# Reading an antibody interface on GrlR

A histidine sits on a loop of the target, within reach of both antibody chains. The target is GrlR, a negative regulator of type III secretion, from an Acidobacteriota bacterium, and the binder is an antibody Fv. Every structure and binding change here is a computer prediction, not an experimental observation.

Target sequence: MIDGLWIVQYHGPAGVGGGVVVFTKGQVLGGDSGFAYVGSYEQKGDVLKARVTATQFDPNIPSVLGVPGNHDLLIEEKVTNDTIDGTGALATHPDTKIVVRLTRHHKL

Starting antibody: VH: QVQLQQSGPELVRPGASVKISCKASGYGVILRGINWVKQRPGQGLEWIGWIVFLDDETKYNEKFKGKATLTVDKSSSTAFMQLSSLTSEDSAVYFCATRELEALKYWGQGTTVTVSS VL: DIVMTQAAFSNPVTLGTSASISCRSSKSLLHSDGNTYLYWYLQRPGQSPQLLIYRVSNRASGVPDRFSGSGSGTDFALRISRVEAEDVGVYYCGQSSGYRYTFGTGTKLELK

Modelled complex:
Amino acid sequence: MIDGLWIVQYHGPAGVGGGVVVFTKGQVLGGDSGFAYVGSYEQKGDVLKARVTATQFDPNIPSVLGVPGNHDLLIEEKVTNDTIDGTGALATHPDTKIVVRLTRHHKL
Amino acid sequence: QVQLQQSGPELVRPGASVKISCKASGYGVILRGINWVKQRPGQGLEWIGWIVFLDDETKYNEKFKGKATLTVDKSSSTAFMQLSSLTSEDSAVYFCATRELEALKYWGQGTTVTVSS
Amino acid sequence: DIVMTQAAFSNPVTLGTSASISCRSSKSLLHSDGNTYLYWYLQRPGQSPQLLIYRVSNRASGVPDRFSGSGSGTDFALRISRVEAEDVGVYYCGQSSGYRYTFGTGTKLELK
Repeated sequence: MIDGLWIVQYHGPAGVGGGVVVFTKGQVLGGDSGFAYVGSYEQKGDVLKARVTATQFDPNIPSVLGVPGNHDLLIEEKVTNDTIDGTGALATHPDTKIVVRLTRHHKL
Repeated sequence: QVQLQQSGPELVRPGASVKISCKASGYGVILRGINWVKQRPGQGLEWIGWIVFLDDETKYNEKFKGKATLTVDKSSSTAFMQLSSLTSEDSAVYFCATRELEALKYWGQGTTVTVSS
Repeated sequence: DIVMTQAAFSNPVTLGTSASISCRSSKSLLHSDGNTYLYWYLQRPGQSPQLLIYRVSNRASGVPDRFSGSGSGTDFALRISRVEAEDVGVYYCGQSSGYRYTFGTGTKLELK
């Protein structure tokens, strides 16, 4: 069960960053200093697939993907106890990748 | 800044194969796709496919499946394209290119492949 | 696949005057995210393509302001004000909808 608050660390082609996400009842909700995340996930075994919209609310905070504005990300991840590791891609241009690692902070 | 350096020109016979390379340098290149583009005289630019260093994910233009095979060596940040069963129609300049801001912005210098009997 | 159509030659222009190059797509390039992923490239003789314009109208870094892009849907244009000798070459439009890149056949800019 992955329901809970998770600390996310991510590495994109234009930089690194971190934020927080909540997984609950098929929803992904979270953010960082410049972006709000809203999306959905499905879990099959230890594989987690998500579609997340990152909405830029602070135009002075650059994206680690190297593009401005709002983006949809398709993310595939593997759950191991209190750690989730995965790769995401821009939905529009899937040859742009982001690497993510999540560590559980709080169980729901 | 990303830089792409391609291997030198190739003169090959019909029916043979050739493998050309594209060495990438710069921040974040492992997380970017290397796209390959064919240019014949008078035919413009034709996208072949892309491959990503991180996970070897590939996408091909259907027209080039069976003709082109894309591979990478992550440790050397080098992408490769192998062209098989060469004919005169494969004579072209081949570019590698990668994106910034969704557009193909960084281009290699091109590799000329000449198929001659 | 989305087909991008360009005339092979522009109307010849005199140095210092303006030129316009047209591009038409077989389908609307308006993506569901509200962006239009339409690009312009210049390829000078013996050189690699150079990105000029992205998302219809945004100049790439280092591109002079005499280059401007316009259009929507299926019809797009590149305008070059005050054409200089260095602007001679082949201009390609391109698009990247649907994981793939397709390019127009190129328009050669000619001087009188």

Numbering runs sequentially along each chain. Antibody residues are marked heavy or light, and all others belong to the target. The histidine is His93, followed by Pro94, Asp95 and, on the adjoining strand, Lys97. Each variant is built on and compared with the template, the best design so far.

## Heavy CDR-H2 and CDR-H3

True or false: relative to the template, heavy L54I would favor binding.

Prediction: False; binding is essentially unaffected. Heavy Leu54 rests against Lys97 and Val99, whereas isoleucine reaches only Lys97. The Val99 contact seems dispensable, and the template stays.

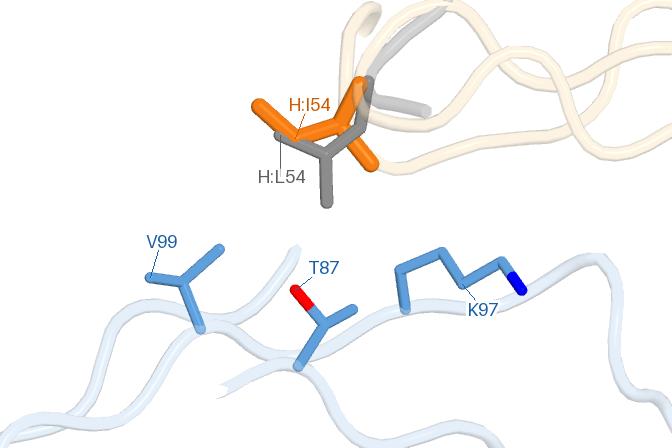
Heavy L54I near Thr87, Lys97 and Val99, with the old side chain gray, the new one orange and target residues blue. In every panel, a dashed line is a polar contact in that particular model; the text counts only contacts that most of the models share.

Could you check whether heavy E102T gives GrlR a stronger partner?

Prediction: Yes, a stronger one. Glutamate packs against His93, and threonine adds Val67, probably because a small uncharged side chain suits that nonpolar neighbor. The gain comes even though heavy Arg99 loses hydrogen bonds to Thr96 and the His93 backbone. This variant becomes the template.

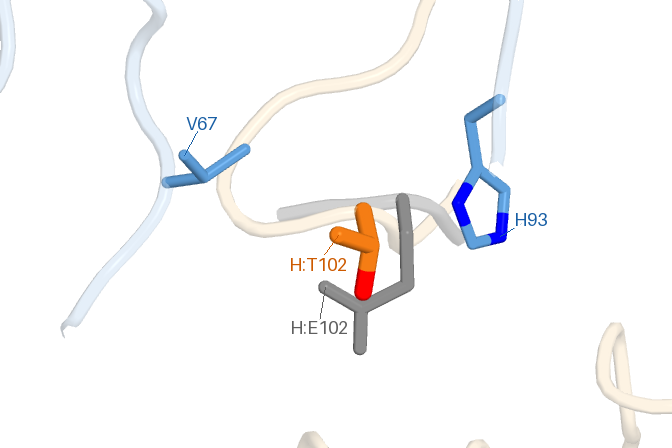
Heavy E102T with Val67 and His93.

Should heavy E100D go into the affinity-maturation round?

Prediction: No; it seems to undermine binding severely. Glutamate only grazes Gly66, and the shorter aspartate makes no lasting contact. Nearby, heavy Arg99 loses its salt bridge to Asp95, heavy Thr102 leaves His93, and heavy Leu101 trades its backbone hydrogen bond with Gly66 for packing. Position 100 may help shape the whole loop.

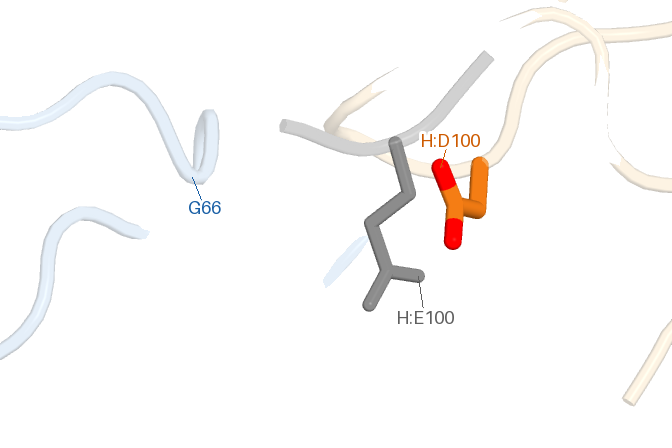
Heavy E100D with Gly66.

Gain, loss or no change from heavy L101H?

Prediction: No real change. Histidine keeps leucine's backbone-to-backbone hydrogen bond with Gly66 and adds another bond to that backbone, while heavy Tyr27 loses one to His11. The main chain probably matters most here, and leucine stays.

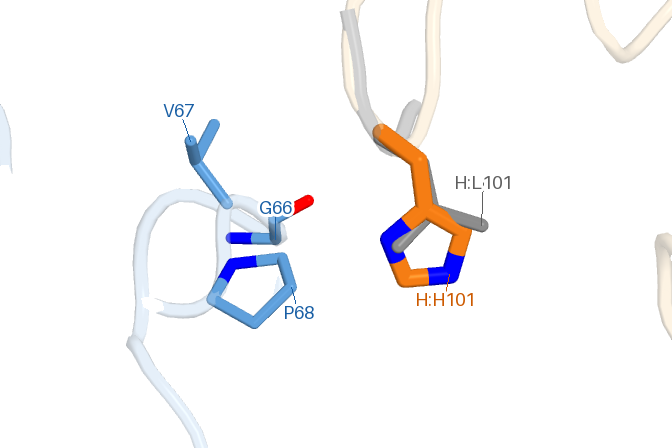
Heavy L101H with Gly66, Val67 and Pro68.

True or false: heavy W50R would favor binding.

Prediction: False; it strongly disfavors binding. Tryptophan covers Pro94 and Asp95, while arginine touches only Asp95 and forms no salt bridge. A broad aromatic face suits a proline ring, and a flexible charged chain is probably a poor substitute.

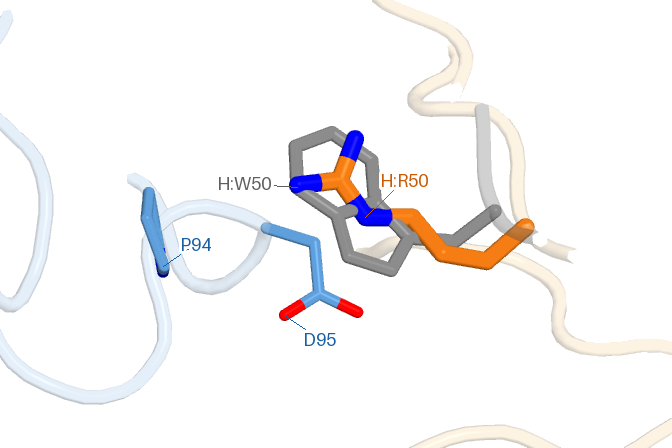
Heavy W50R with Pro94 and Asp95.

## Both chains around His93

Do heavy L31G, heavy E57Q and light S96Y together make a stronger partner?

Prediction: No, a much weaker one. Heavy Gly31 keeps the backbone bond to Lys97 but loses leucine's packing on His11, Gly12, Pro13 and Lys97. Heavy Gln57 reduces a salt bridge with Lys97 to a hydrogen bond. Light Tyr96 replaces serine's hydrogen bond to His93 with packing on Thr92 and His93 and a bond to the Thr92 backbone. Any of the three could be responsible.

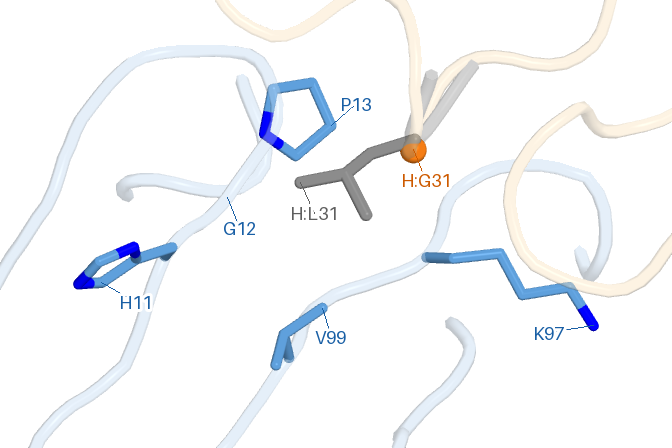
Heavy L31G with His11, Gly12, Pro13, Lys97 and Val99.

Should heavy T102Y, light S96D and light Y101E go into the maturation round?

Prediction: Yes; together they seem to boost binding. Heavy Tyr102 retains threonine's contacts with Val67 and His93, adds Pro68 and hydrogen-bonds to its backbone. Light Asp96 keeps serine's bond to His93 and also packs against it, while light Tyr39 gains a bond to the same histidine. Light Tyr101 only brushes Thr92 and His93, and its replacement has no stable contact.

Enclosing His93 more fully may explain the gain, though no single mutation can take the credit. All three enter the template.

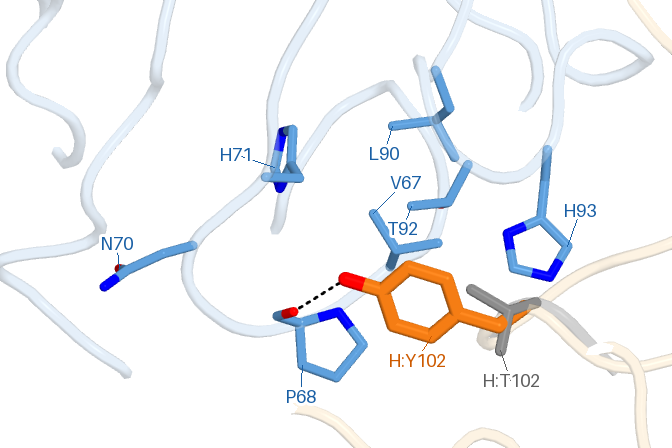
Heavy T102Y with Val67, Pro68, Asn70, His71, Leu90, Thr92 and His93.

Gain, loss or no change from heavy E57L, heavy Y102F and light D96N?

Prediction: Loss. Heavy Leu57 cannot replace the salt bridge to Lys97. Heavy Phe102 keeps tyrosine's packing and adds Leu90 and a backbone bond to His93, but without the hydroxyl it loses the bond to Pro68. Light Asn96 contacts His93 as aspartate does, though light Tyr39 lets go. Removing two charges and a hydroxyl together leaves the cause uncertain.

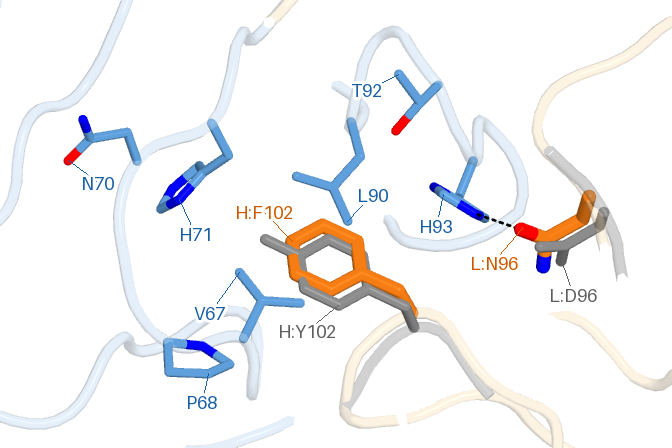
Heavy Y102F and light D96N with target residues including Val67, Pro68, Leu90 and His93.

## The flanking loops and the Lys97 strand

True or false: heavy R32S, heavy E100Q and light Y54I together would favor binding.

Prediction: False; they disfavor it. Heavy Arg32 packs on Pro13 and bonds to its backbone, whereas serine hardly reaches it. Heavy Gln100 loses glutamate's contact with Gly66, and light Ile54, in the framework, loses tyrosine's contact with Pro68. Light Tyr39 also releases His93. These losses plausibly add up.

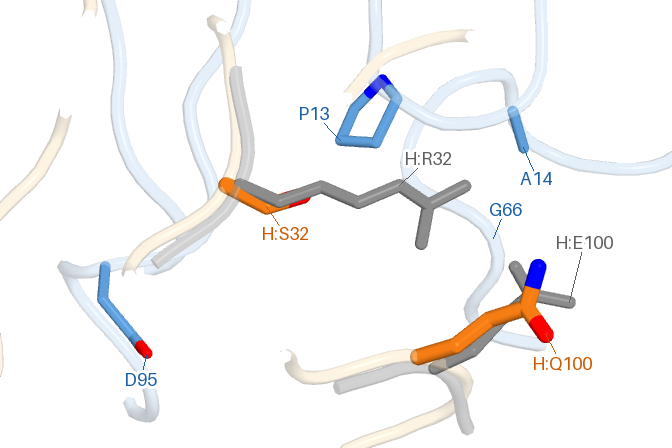
Heavy R32S and heavy E100Q with Pro13, Ala14, Gly66 and Asp95.

Could you check whether heavy V52Q, heavy D55G and light Y54L give a stronger partner?

Prediction: No, a weaker one. Heavy Gln52 keeps valine's packing on Asp95 and Lys97 and adds a bond to the Asp95 backbone. However, heavy Gly55 gives up a salt bridge to Lys97, light Leu54 loses tyrosine's contact with Pro68, and heavy Glu100 slips off Gly66. The added bond apparently cannot compensate.

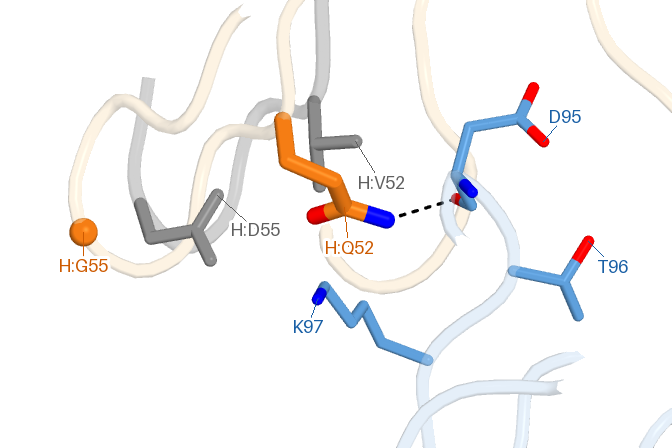
Heavy V52Q and heavy D55G with Asp95, Thr96 and Lys97.

Do heavy D55E, heavy R99M and heavy L101M belong in the maturation round?

Prediction: No; they seem to undermine binding badly. Heavy Glu55 preserves the Lys97 salt bridge and adds a bond to Thr87. Heavy Met101 keeps the Gly66 backbone bond and gains Pro68. Heavy Met99 packs on Val67, His93 and Thr96 but cannot reproduce arginine's salt bridge to Asp95. That missing charge partner is the likeliest cause, although it is not tested alone.

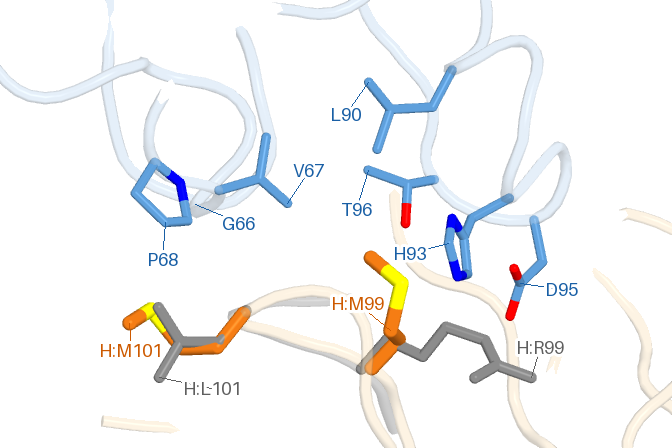
Heavy R99M and heavy L101M with target residues including Gly66, Pro68, His93 and Asp95.

Gain, loss or no change from heavy L31P?

Prediction: Essentially no change. Proline loses leucine's contact with His11 but still packs on Gly12, Pro13 and Lys97. The backbone bond to Lys97 survives, presumably through the carbonyl, since proline has no amide hydrogen. The template keeps leucine.

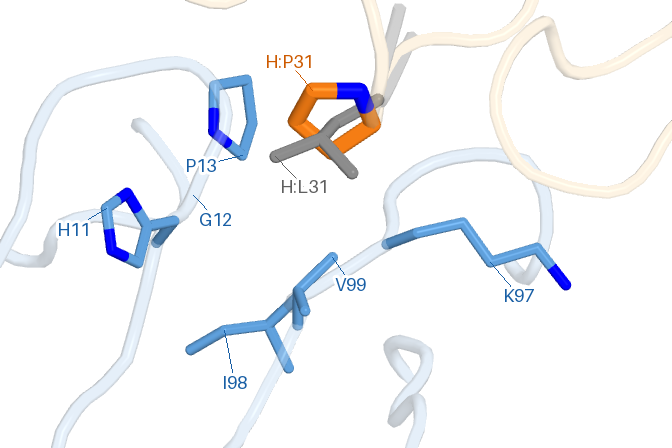
Heavy L31P with His11, Gly12, Pro13, Lys97, Ile98 and Val99.

True or false: heavy R32L, heavy R99S and light D96Y together would favor binding.

Prediction: False; they strongly disfavor it. The variant cannot be reliably placed on the target, so its contacts are unknown. In the template, the replaced side chains bond to the Pro13 backbone, Asp95 and His93, respectively. Changing three polar anchors at once may be too much.

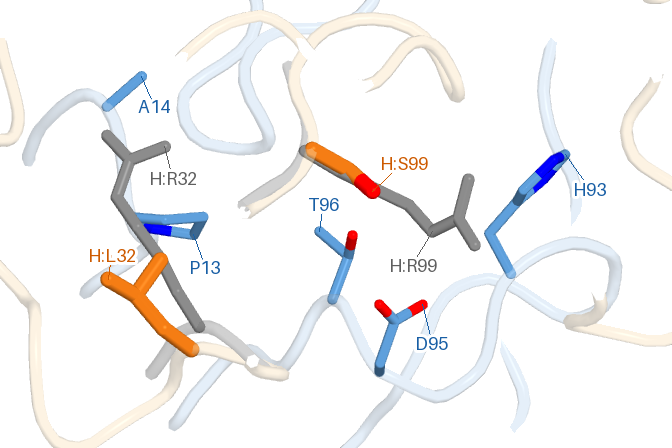
Heavy R99S and heavy R32L, laid onto the template's pose, with Pro13, Ala14, His93, Asp95 and Thr96.

Would heavy L31N give GrlR a stronger partner?

Prediction: No, a roughly equivalent one. Asparagine keeps the main-chain bond to Lys97 and leucine's packing on Gly12, Pro13 and Lys97. It stops packing on His11 but bonds to the backbones of His11 and Lys97. Polar and nonpolar side chains both seem to fit, and leucine stays.

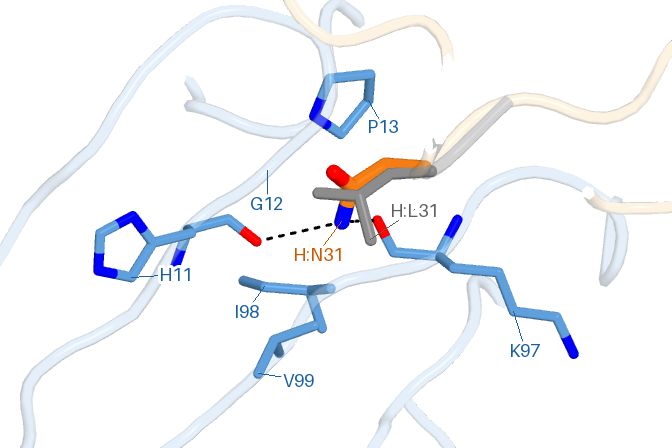
Heavy L31N with His11, Gly12, Pro13, Lys97, Ile98 and Val99.

Should heavy L54V, heavy D55A and light D33L go into the maturation round?

Prediction: No; they seem to weaken binding greatly, and no dependable pose emerges. In the template, heavy Leu54 only skims Thr87, Lys97 and Val99, and light Asp33 skims Thr92. Heavy Asp55 forms a salt bridge with Lys97, making its removal a suspect, but the contacts do not explain so large a drop.

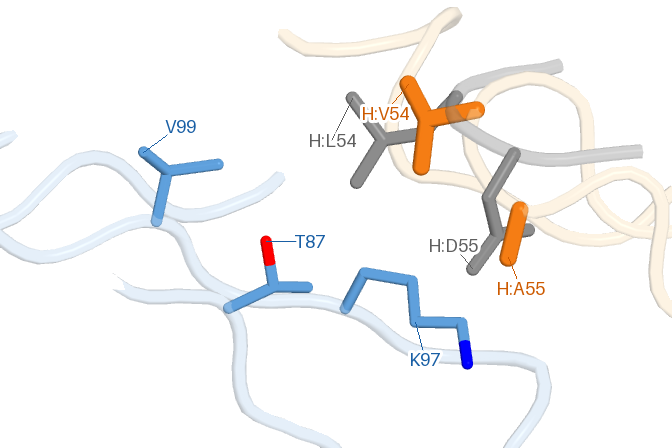
Heavy L54V and heavy D55A, laid onto the template's pose, with Thr87, Lys97 and Val99.

## What GrlR wants from a binder

The best design carries heavy E102Y (by way of threonine), light S96D and light Y101E. It is predicted to bind far better than the starting antibody, with a confidently modelled interface.

Final antibody: VH: QVQLQQSGPELVRPGASVKISCKASGYGVILRGINWVKQRPGQGLEWIGWIVFLDDETKYNEKFKGKATLTVDKSSSTAFMQLSSLTSEDSAVYFCATRELYALKYWGQGTTVTVSS VL: DIVMTQAAFSNPVTLGTSASISCRSSKSLLHSDGNTYLYWYLQRPGQSPQLLIYRVSNRASGVPDRFSGSGSGTDFALRISRVEAEDVGVYYCGQDSGYRETFGTGTKLELK

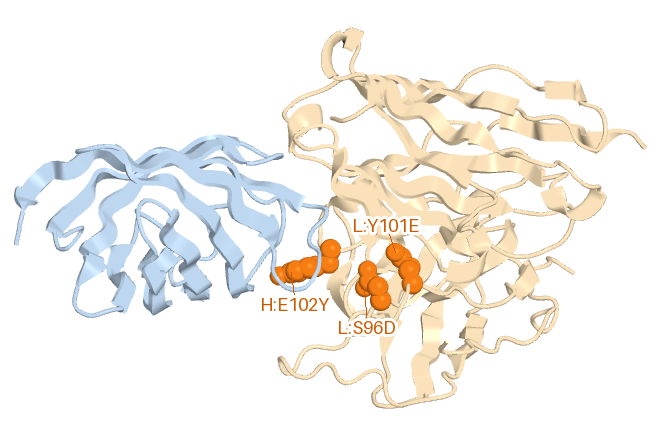
The final complex, with the target pale blue, the binder pale orange and side chains that differ from the start as orange spheres.

The predictions favor surrounding His93 with aromatic and hydrogen-bonding groups: heavy Tyr102, which also spans Val67 and Pro68, and light Tyr37, Tyr39 and Asp96. They favor heavy Trp50 over Pro94, positive heavy Arg99 opposite Asp95, and acidic heavy residues 55 and 57 around Lys97. Heavy Arg32 on Pro13 and light Tyr54 on Pro68 also appear worth keeping. Apart from heavy positions 50 and 102, these preferences rest on combined mutations or modelled contacts.

There is latitude where the main chain makes the bond: heavy 31 accepts leucine, proline or asparagine, and heavy 101 accepts leucine or histidine. The predictions argue against arginine at heavy 50, against shortening heavy Glu100 to aspartate, and against combinations that strip the charged partners from Asp95 or Lys97.